The target is the lipid A palmitoyltransferase PagP from Betaproteobacteria.

Target sequence: MRILSTTGRLLLAGSLALPLGSARADAPEAPAPGFFNRVQQRVESTWRDGQTELYVPLHTRHMRWAYTREQIDGYNETPLGLGLGRGRYDANGDWHGLYVMGFQDSHFKPEYMFGYGYKTYWPVSGALKAGLGYTAFLTTRSDIAHYTPIPGILPIASLEYERFSLDATYVPGGKGNGNILFIWSKVRF

Starting binder sequence: QNPFSEEGFKNLSILAHVIFILLVAKEFGISKETVEEEVEKLMKKYKPSEETRKKIEEMLKEFQ

Backbone model:
């Protein structure tokens, strides 16, 4: 039995409501695997062939135009947390990551995430490169639906120097919710 | 220590942040004095357990 295949299926079930192909492998495109099989292959190769990565949250910036000063004074903007994952660079130099992460949310309560990420890069100077991408994930919160997993997708902006990466995402929202810039670091081993 | 309890997760996260500080400092040649200052700020803010504080102090002692 392939344990990674079983884990890959669980990840796919939680990554978003992606359309499933036919019950068979796509016959007219027999040399090319279907969408579900390609996602499974990417997850399996990331786990198998990737390098271990440590994730360290650094800052949560609540946009000052969306929140009152009193709200921000009560919120956690230096989240405590950590994550672990596997990351792989493909033939184009794009990063693929598979991760679990836990961190304190804005109210100092634990939030847990499990997800897959992708970034593409362009050079900036020397070993420094800039990247853009996204992550698709499941997240849980203690104060909503008793840890019921909630799917999400968020953009990633990245600056990477050798094994170190400084990454950010933006969580859109309205007045008094969302509109958060979340910043983390990542170290590849 | 249970890493899924709020206290256990807090202490594990503090250790991860210290490890990150040490890795950055080693890579970029940051002085031991600066590292100790940053770690002390982190410990004052998040107040690790006594066990975790001792582990952090051991890691700092070994840092070159």
């Amino acid at each position: 039995m392939r344990i990674l295949s079983t884990t890959g299926r669980l990840l796919l079930a939680g990554s978003l409501a992606l359309p499933l192909g036919s019950a068979r492998a796509d016959a007219p495109e027999a040399p090319a695997p279907g969408f579900f099989n390609r996602v499974q292959q990417r997850v399996e190769s990331t786990w198998r062939d990737g390098q271990t990565e440590l994730y360290v949250p650094l800052h949560t910036r609540h946009m000052r135009w969306a929140y009152t000063r009193e709200q921000i004074d009560g919120y956690n903007e230096t989240p405590l947390g950590l994550g672990l994952g596997r990351g792989r660079y493909d033939a184009n130099g794009d990063w693929h990551g598979l991760y679990v992460m836990g961190f304190q949310d804005s109210h100092f309560k634990p939030e847990y995430m499990f997800g897959y990420g992708y970034k593409t890069y362009w050079p900036v100077s020397g070993a420094l490169k800039a990247g853009l991408g996204y992550t698709a994930f499941l997240t849980t919160r203690s104060d909503i639906a008793h840890y019921t997993p909630i799917p999400g997708i968020l953009p990633i902006a990245s600056l990477e120097y050798e094994r170190f990466s400084l990454d950010a995402t933006y969580v859109p929202g309205g007045k008094g919710n969302g509109n958060i810039l979340f910043i983390w670091s990542k170290v590849r081993f | 220590q249970n890493p899924f309890s709020e206290e256990g997760f807090k202490n594990l996260s503090i250790l991860a942040h210290v490890i990150f500080i040490l890795l950055v400092a080693k890579e970029f040649g940051i002085s031991k004095e600066t590292v100790e200052e940053e770690v002390e700020k982190l410990m004052k803010k998040y107040k690790p357990s006594e066990e975790t504080r001792k582990k952090i102090e051991e890691m700092l002692k070994e840092f070159q």

All structures and effects on binding described here are computed by a predictive model, and none has been measured.

The first mutant changes isoleucine 19 to valine in binder helix 1, and predicted affinity is essentially unchanged. Both side chains only graze target Leu54, so removing a methyl group probably costs little. The starting design remains the parent sequence.

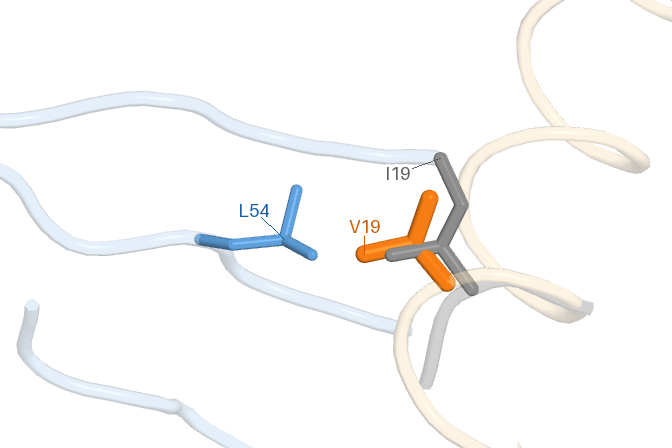
Isoleucine 19 to valine beside target Leu54, with the old side chain in gray, the new one in orange and target residues in blue. Dashes in these pictures mark polar contacts in a single prediction; the text goes by what most predictions agree on, which may be fewer bonds.

Changing glutamate 27 to isoleucine in helix 1 and tyrosine 46 to leucine in helix 2 is predicted to impair binding severely. In the parent sequence, Glu27 rests on target Phe164, near the like charge of target Glu162, while Tyr46 hydrogen-bonds to target Thr78 and lies against Leu80. The mutant cannot be placed reliably on the target, so its contacts are unknown and neither substitution can be blamed alone.

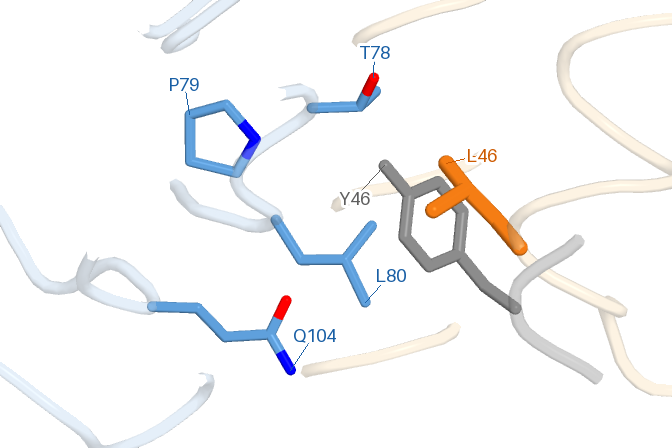
Tyrosine 46 to leucine, with target Thr78, Pro79, Leu80 and Gln104.

With phenylalanine 9 to asparagine in helix 1 and tyrosine 46 to asparagine, predicted affinity decreases sharply. The original Phe9 covers target Gly81, Leu82, Gly102 and Phe103, where the glycines leave room for a flat ring. No trustworthy binding arrangement emerges. Replacing both aromatic rings with small amides plausibly removes too much nonpolar surface.

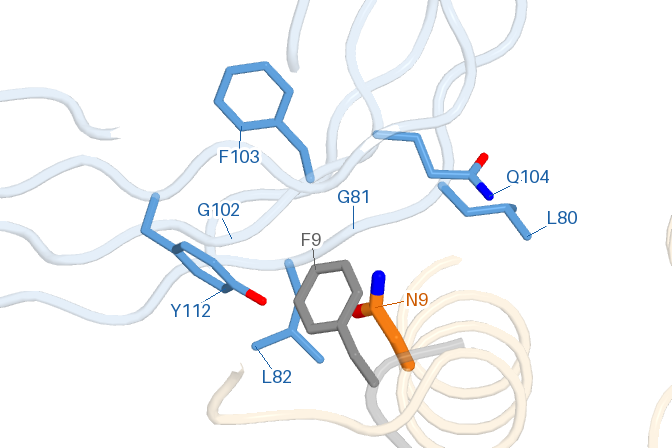
Phenylalanine 9 to asparagine, with target Leu80 to Leu82, Gly102 to Gln104 and Tyr112.

Tyrosine 46 to phenylalanine, on its own, scores above the parent sequence. Removing the hydroxyl ends the hydrogen bonds to target Thr78, but the ring stays against target Leu80. Those bonds are evidently dispensable, and the nonpolar ring may be what this site needs, although the contacts do not fully explain the gain. This mutant becomes the parent sequence.

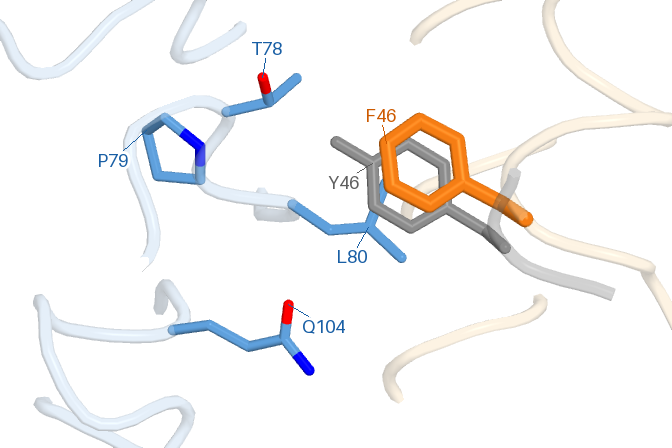
Tyrosine 46 to phenylalanine, with target Thr78, Pro79, Leu80 and Gln104.

Predicted affinity increases when histidine 17 to arginine is combined with leucine 23 to glutamate, both in helix 1. His17 touches target Val56 and Leu80 and hydrogen-bonds to the Pro57 backbone. The longer Arg17 leaves Val56, keeps the other contacts and also reaches the backbone of target Pro79. Glu23 retains the leucine's contacts with target Phe164 and Phe189, adding a salt bridge and a backbone hydrogen bond with target Arg163. Binder Ser13 also gains a hydrogen bond to the target Gly81 backbone. Either substitution could account for the gain, and both are carried forward.

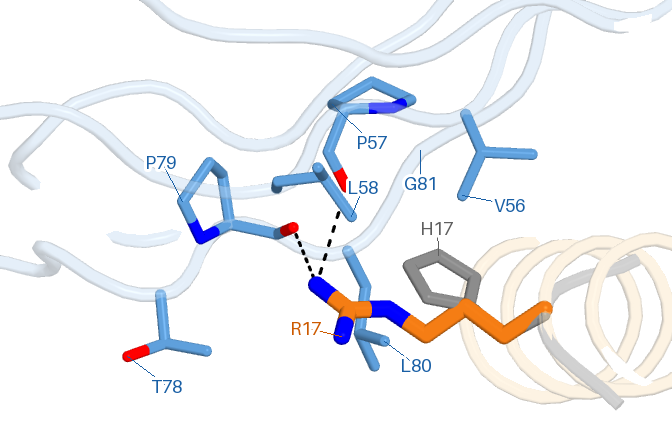
Histidine 17 to arginine, with target Val56 to Leu58 and Thr78 to Gly81.

Made alone in this new parent sequence, phenylalanine 9 to asparagine gives a lower predicted affinity. The asparagine leaves target Gly81, Gly102 and Phe103 for Leu80 and Gln104, and binder Arg17 loses contact with Leu80. This supports the idea that the glycine-rich patch is better covered by a broad nonpolar ring, and Phe9 stays.

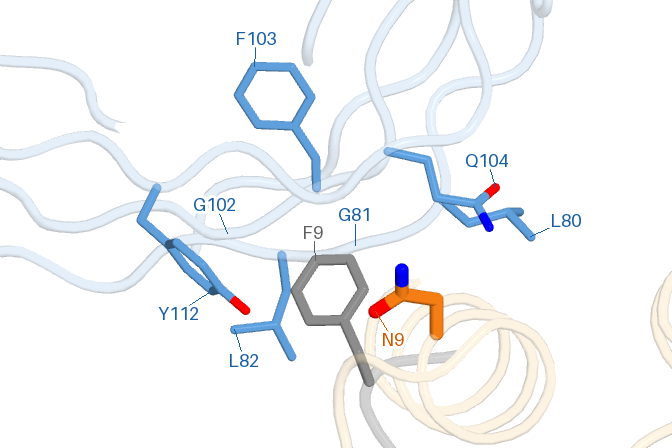
Phenylalanine 9 to asparagine, with target Leu80 to Leu82, Gly102 to Gln104 and Tyr112.

The mutant carrying phenylalanine 20 to glutamine, in helix 1, scores about level with the parent sequence. Phe20 spreads over target Val56, Phe164, Ser185, Lys186 and Val187. Gln20 still touches Val56 and hydrogen-bonds to Ser185, which may offset the lost packing. The substitution is not retained.

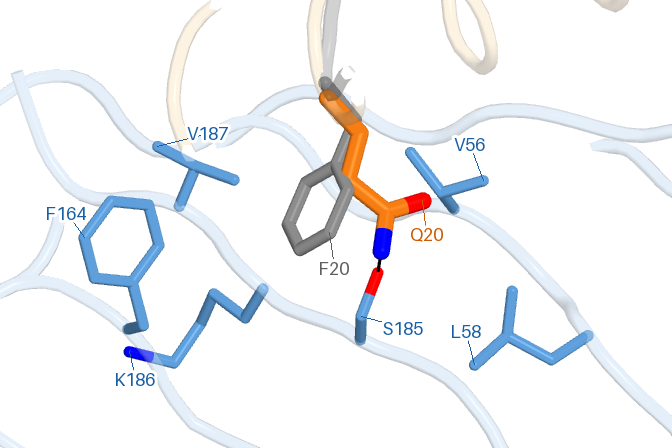
Phenylalanine 20 to glutamine, with target Val56, Leu58, Phe164 and Ser185 to Val187.

For arginine 17 to valine, the modelled interface deteriorates drastically, and the binder has no dependable placement. A short hydrocarbon side chain cannot reproduce the hydrogen bonds to the backbone of target Pro57 and Pro79. As both histidine and arginine bond to the target backbone from this position, losing that link is a likely cause.

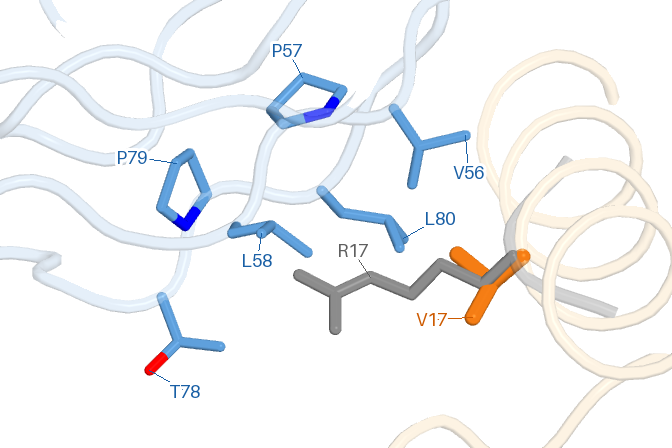
Arginine 17 to valine, with target Val56 to Leu58 and Thr78 to Leu80.

Arginine 17 to tyrosine together with glutamate 27 to proline scores far below the parent sequence. Tyr17 lies against target Val56 and Leu58 without making arginine's backbone hydrogen bonds. Pro27 still touches target Phe164 but lacks the salt bridge that Glu27 makes with target Arg163 in this parent sequence, and proline may distort helix 1. Binder Ser13 and Glu23 also lose backbone hydrogen bonds with the target. The effects of the two substitutions cannot be separated.

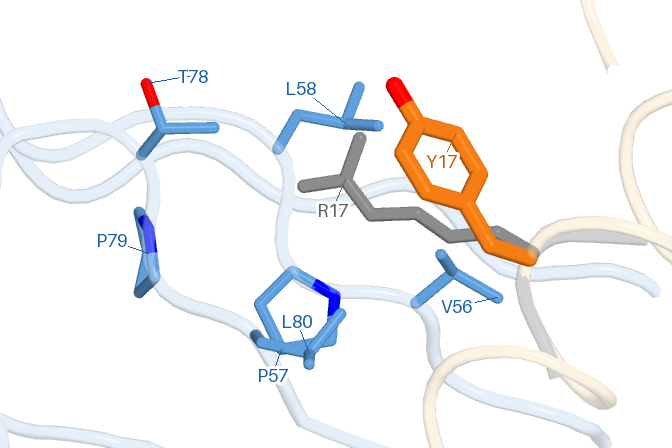
Arginine 17 to tyrosine, with target Val56 to Leu58 and Thr78 to Leu80.

Changing glutamate 23 to aspartate makes predicted affinity much lower. Asp23 preserves the salt bridge to target Arg163 and the contact with Phe164, but loses the backbone hydrogen bond and the packing against target Arg163 and Phe189. Binder Lys10, Arg17 and Ile19 lose nonpolar contacts too. Charge alone therefore seems insufficient: the extra methylene of glutamate probably provides reach and packing, and suits a helix better.

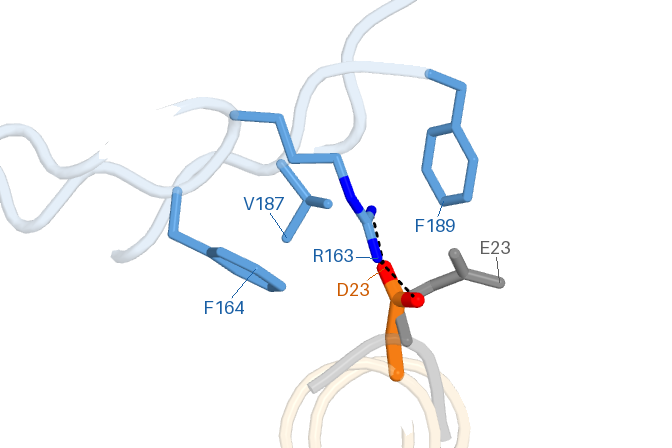
Glutamate 23 to aspartate, with target Arg163, Phe164, Val187 and Phe189.

Isoleucine 14 to alanine with glutamate 27 to proline, both in helix 1, is predicted to impair binding strongly. Ile14 leans on target Leu80, whereas alanine makes no lasting contact. Pro27 again touches target Phe164 without a salt bridge, and binder Arg17 loses its hydrogen bond to target Pro79. Proline is suspect because both mutants containing it fare poorly, but it is not tested alone.

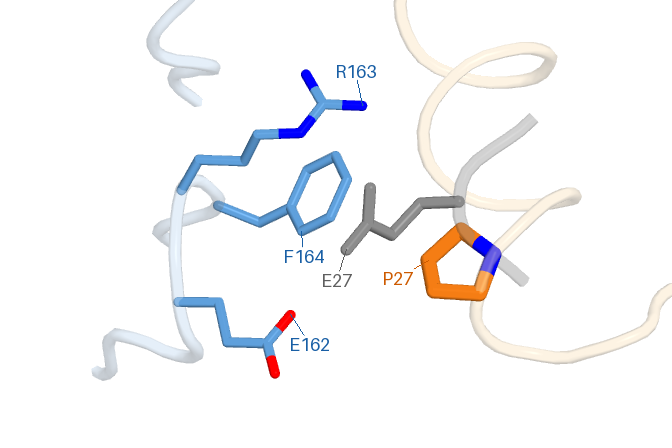
Glutamate 27 to proline, with target Glu162, Arg163 and Phe164.

The modelled interface deteriorates markedly with lysine 10 to histidine and serine 13 to aspartate in helix 1. The direct contacts do not explain this: His10 still touches target Leu80, and Asp13 keeps the serine's packing and its hydrogen bond to the target Gly81 backbone. Nearby, however, binder Phe9, Ile14 and Arg17 lose interactions with target Gly81, Leu80 and Pro57, respectively. A carboxylate pressed against this uncharged surface may be costly, though the histidine could also contribute.

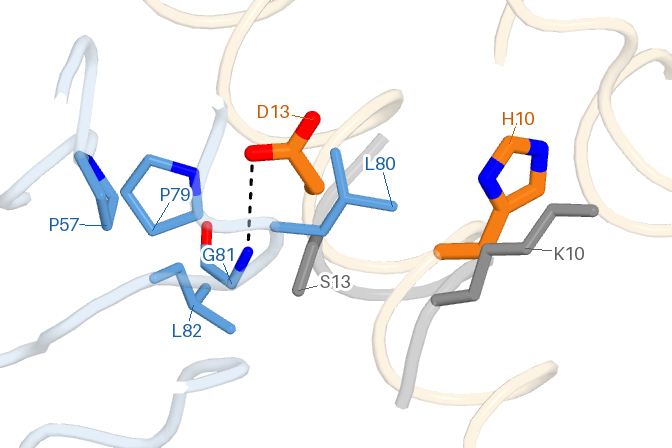
Lysine 10 to histidine and serine 13 to aspartate, with target Pro57 and Pro79 to Leu82.

Serine 49 to aspartate leaves predicted affinity about where it was. Neither residue makes lasting contact with the target from this binder loop, so the added charge has no apparent partner. The parent sequence is kept.

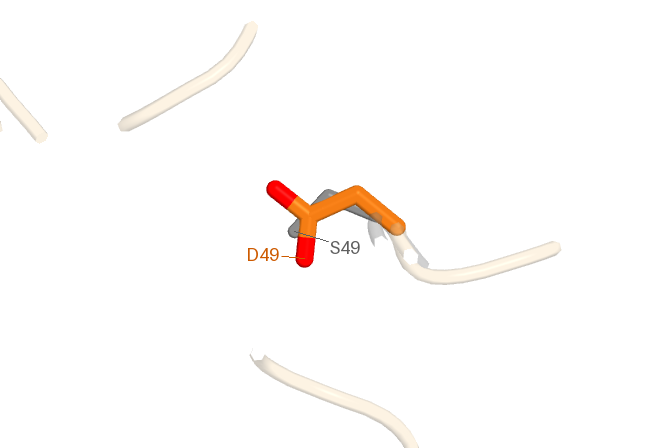
Serine 49 to aspartate, with no target residue near enough to show.

With phenylalanine 20 to histidine and glutamate 27 to histidine, the modelled interface improves. His20 covers less of the target than phenylalanine, but touches Val56 and Ser185 and hydrogen-bonds to the latter. His27 stays on target Phe164 and gives up the salt bridge to Arg163, while replacing the like-charge encounter with target Glu162 by a hydrogen bond. Binder Arg17 loses contact with target Leu80 and gains a bond to the Leu58 backbone. Since Gln20 also bonds to Ser185 without a predicted gain, relief of repulsion at position 27 is an attractive explanation, but neither histidine is tested alone. Both enter the parent sequence.

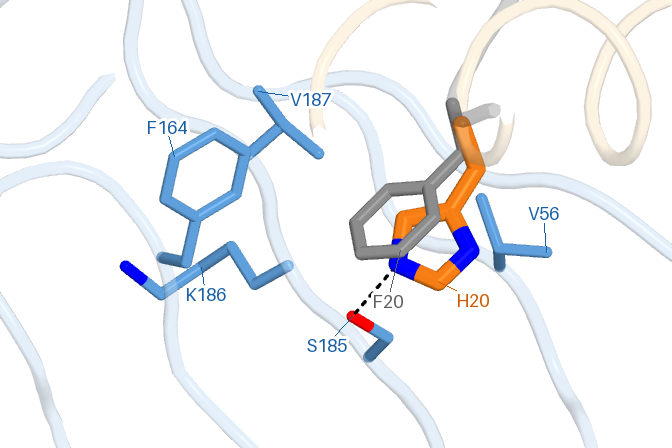
Phenylalanine 20 to histidine, with target Val56, Phe164 and Ser185 to Val187.

Lysine 45 to glutamine, in helix 2, has no clear effect on predicted affinity and is not adopted. The lysine rests against target Thr78, which glutamine only brushes, suggesting that this contact contributes little.

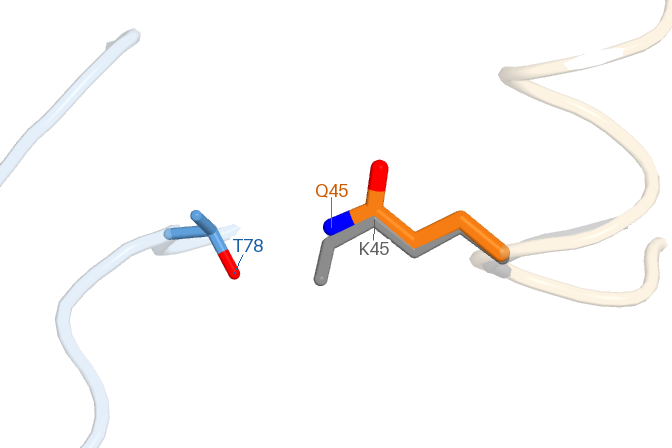
Lysine 45 to glutamine, with target Thr78.

The mutant with lysine 47 to proline scores much like the parent sequence, which is kept. Neither residue engages the target from the loop after helix 2, where proline is probably easier to accommodate than within a helix. Binder Ile14 loses contact with target Leu80 and Arg17 loses its bond to target Leu58, without evident cost.

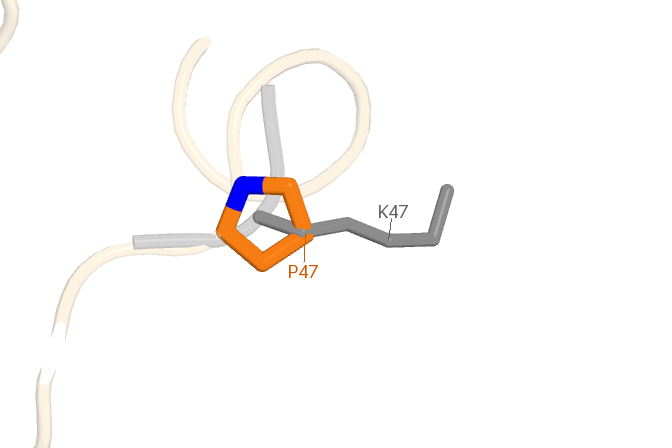
Lysine 47 to proline, with no target residue near enough to show.

Predicted affinity holds steady for glutamate 38 to arginine in helix 2. Neither side chain has a persistent target contact, which probably explains why reversing the charge matters so little. The parent sequence stays the same.

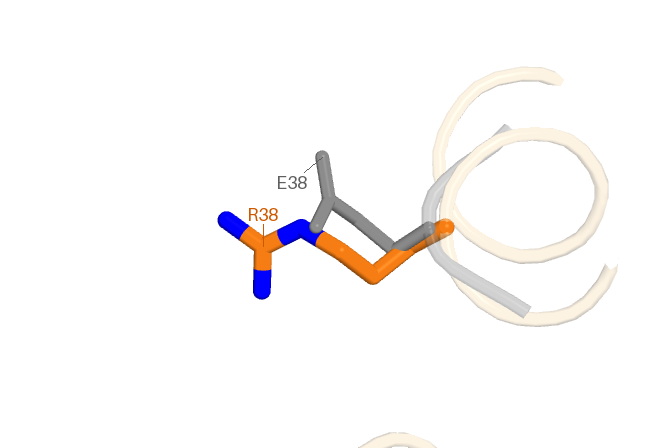
Glutamate 38 to arginine, with no target residue near enough to show.

Combining threonine 34 to lysine with lysine 45 to glutamine, both in helix 2, leaves the modelled interface about as good as before. Position 34 has no lasting target contact with either residue, and Gln45 again only skims target Thr78. Binder His27 picks up a contact with target Arg163 to no clear benefit, and neither substitution is retained.

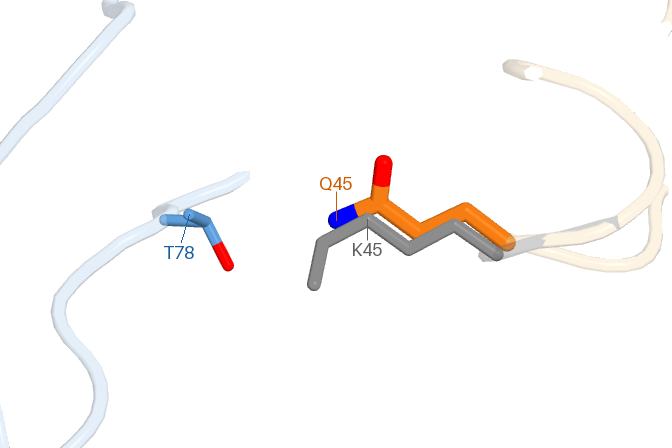
Lysine 45 to glutamine, with target Thr78.

The best design overall carries histidine 17 to arginine, phenylalanine 20 to histidine, leucine 23 to glutamate, glutamate 27 to histidine and tyrosine 46 to phenylalanine. Its predicted affinity is far higher than that of the starting design, and its interface is modelled with confidence.

Final binder sequence: QNPFSEEGFKNLSILARVIHILEVAKHFGISKETVEEEVEKLMKKFKPSEETRKKIEEMLKEFQ

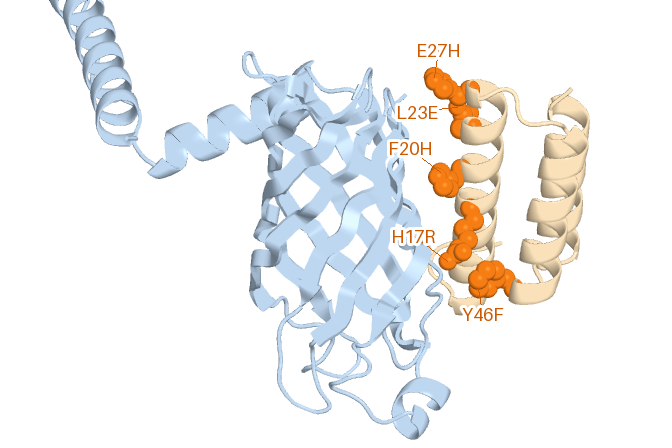
The final complex, with the target in pale blue, the binder in pale orange and side chains that differ from the start as orange spheres.

The predictions favor a binder that lays helix 1 across the target's strands and adjoining loops, combining nonpolar packing with well-placed polar groups. They favor phenylalanine at binder position 9, over the patch around target Gly81 and Gly102, and at position 46, against target Leu80. Binder Leu12 and Ala16 on target Leu82, Ile14 on Leu80, and Val24 and Phe28 on Phe164 extend the packing, though none is varied alone.

Among the polar contacts, position 17 is best served by a long hydrogen-bond donor such as arginine, reaching the backbone of target Pro57, Leu58 and Pro79. Position 23 suits glutamate, which pairs with target Arg163 while lying against Phe164 and Phe189. Serine at 13 fits against target Gly81, and histidines at 20 and 27, favored as a pair, bond to target Ser185 and Glu162.

The predictions argue against asparagine at binder position 9, valine at 17 and aspartate at 23. From combined substitutions only, they also caution against aspartate at 13, alanine at 14, tyrosine at 17, proline or isoleucine at 27, and leucine or asparagine at 46. The substitutions tried at positions 19, 34, 38, 45, 47 and 49 make little difference to predicted binding.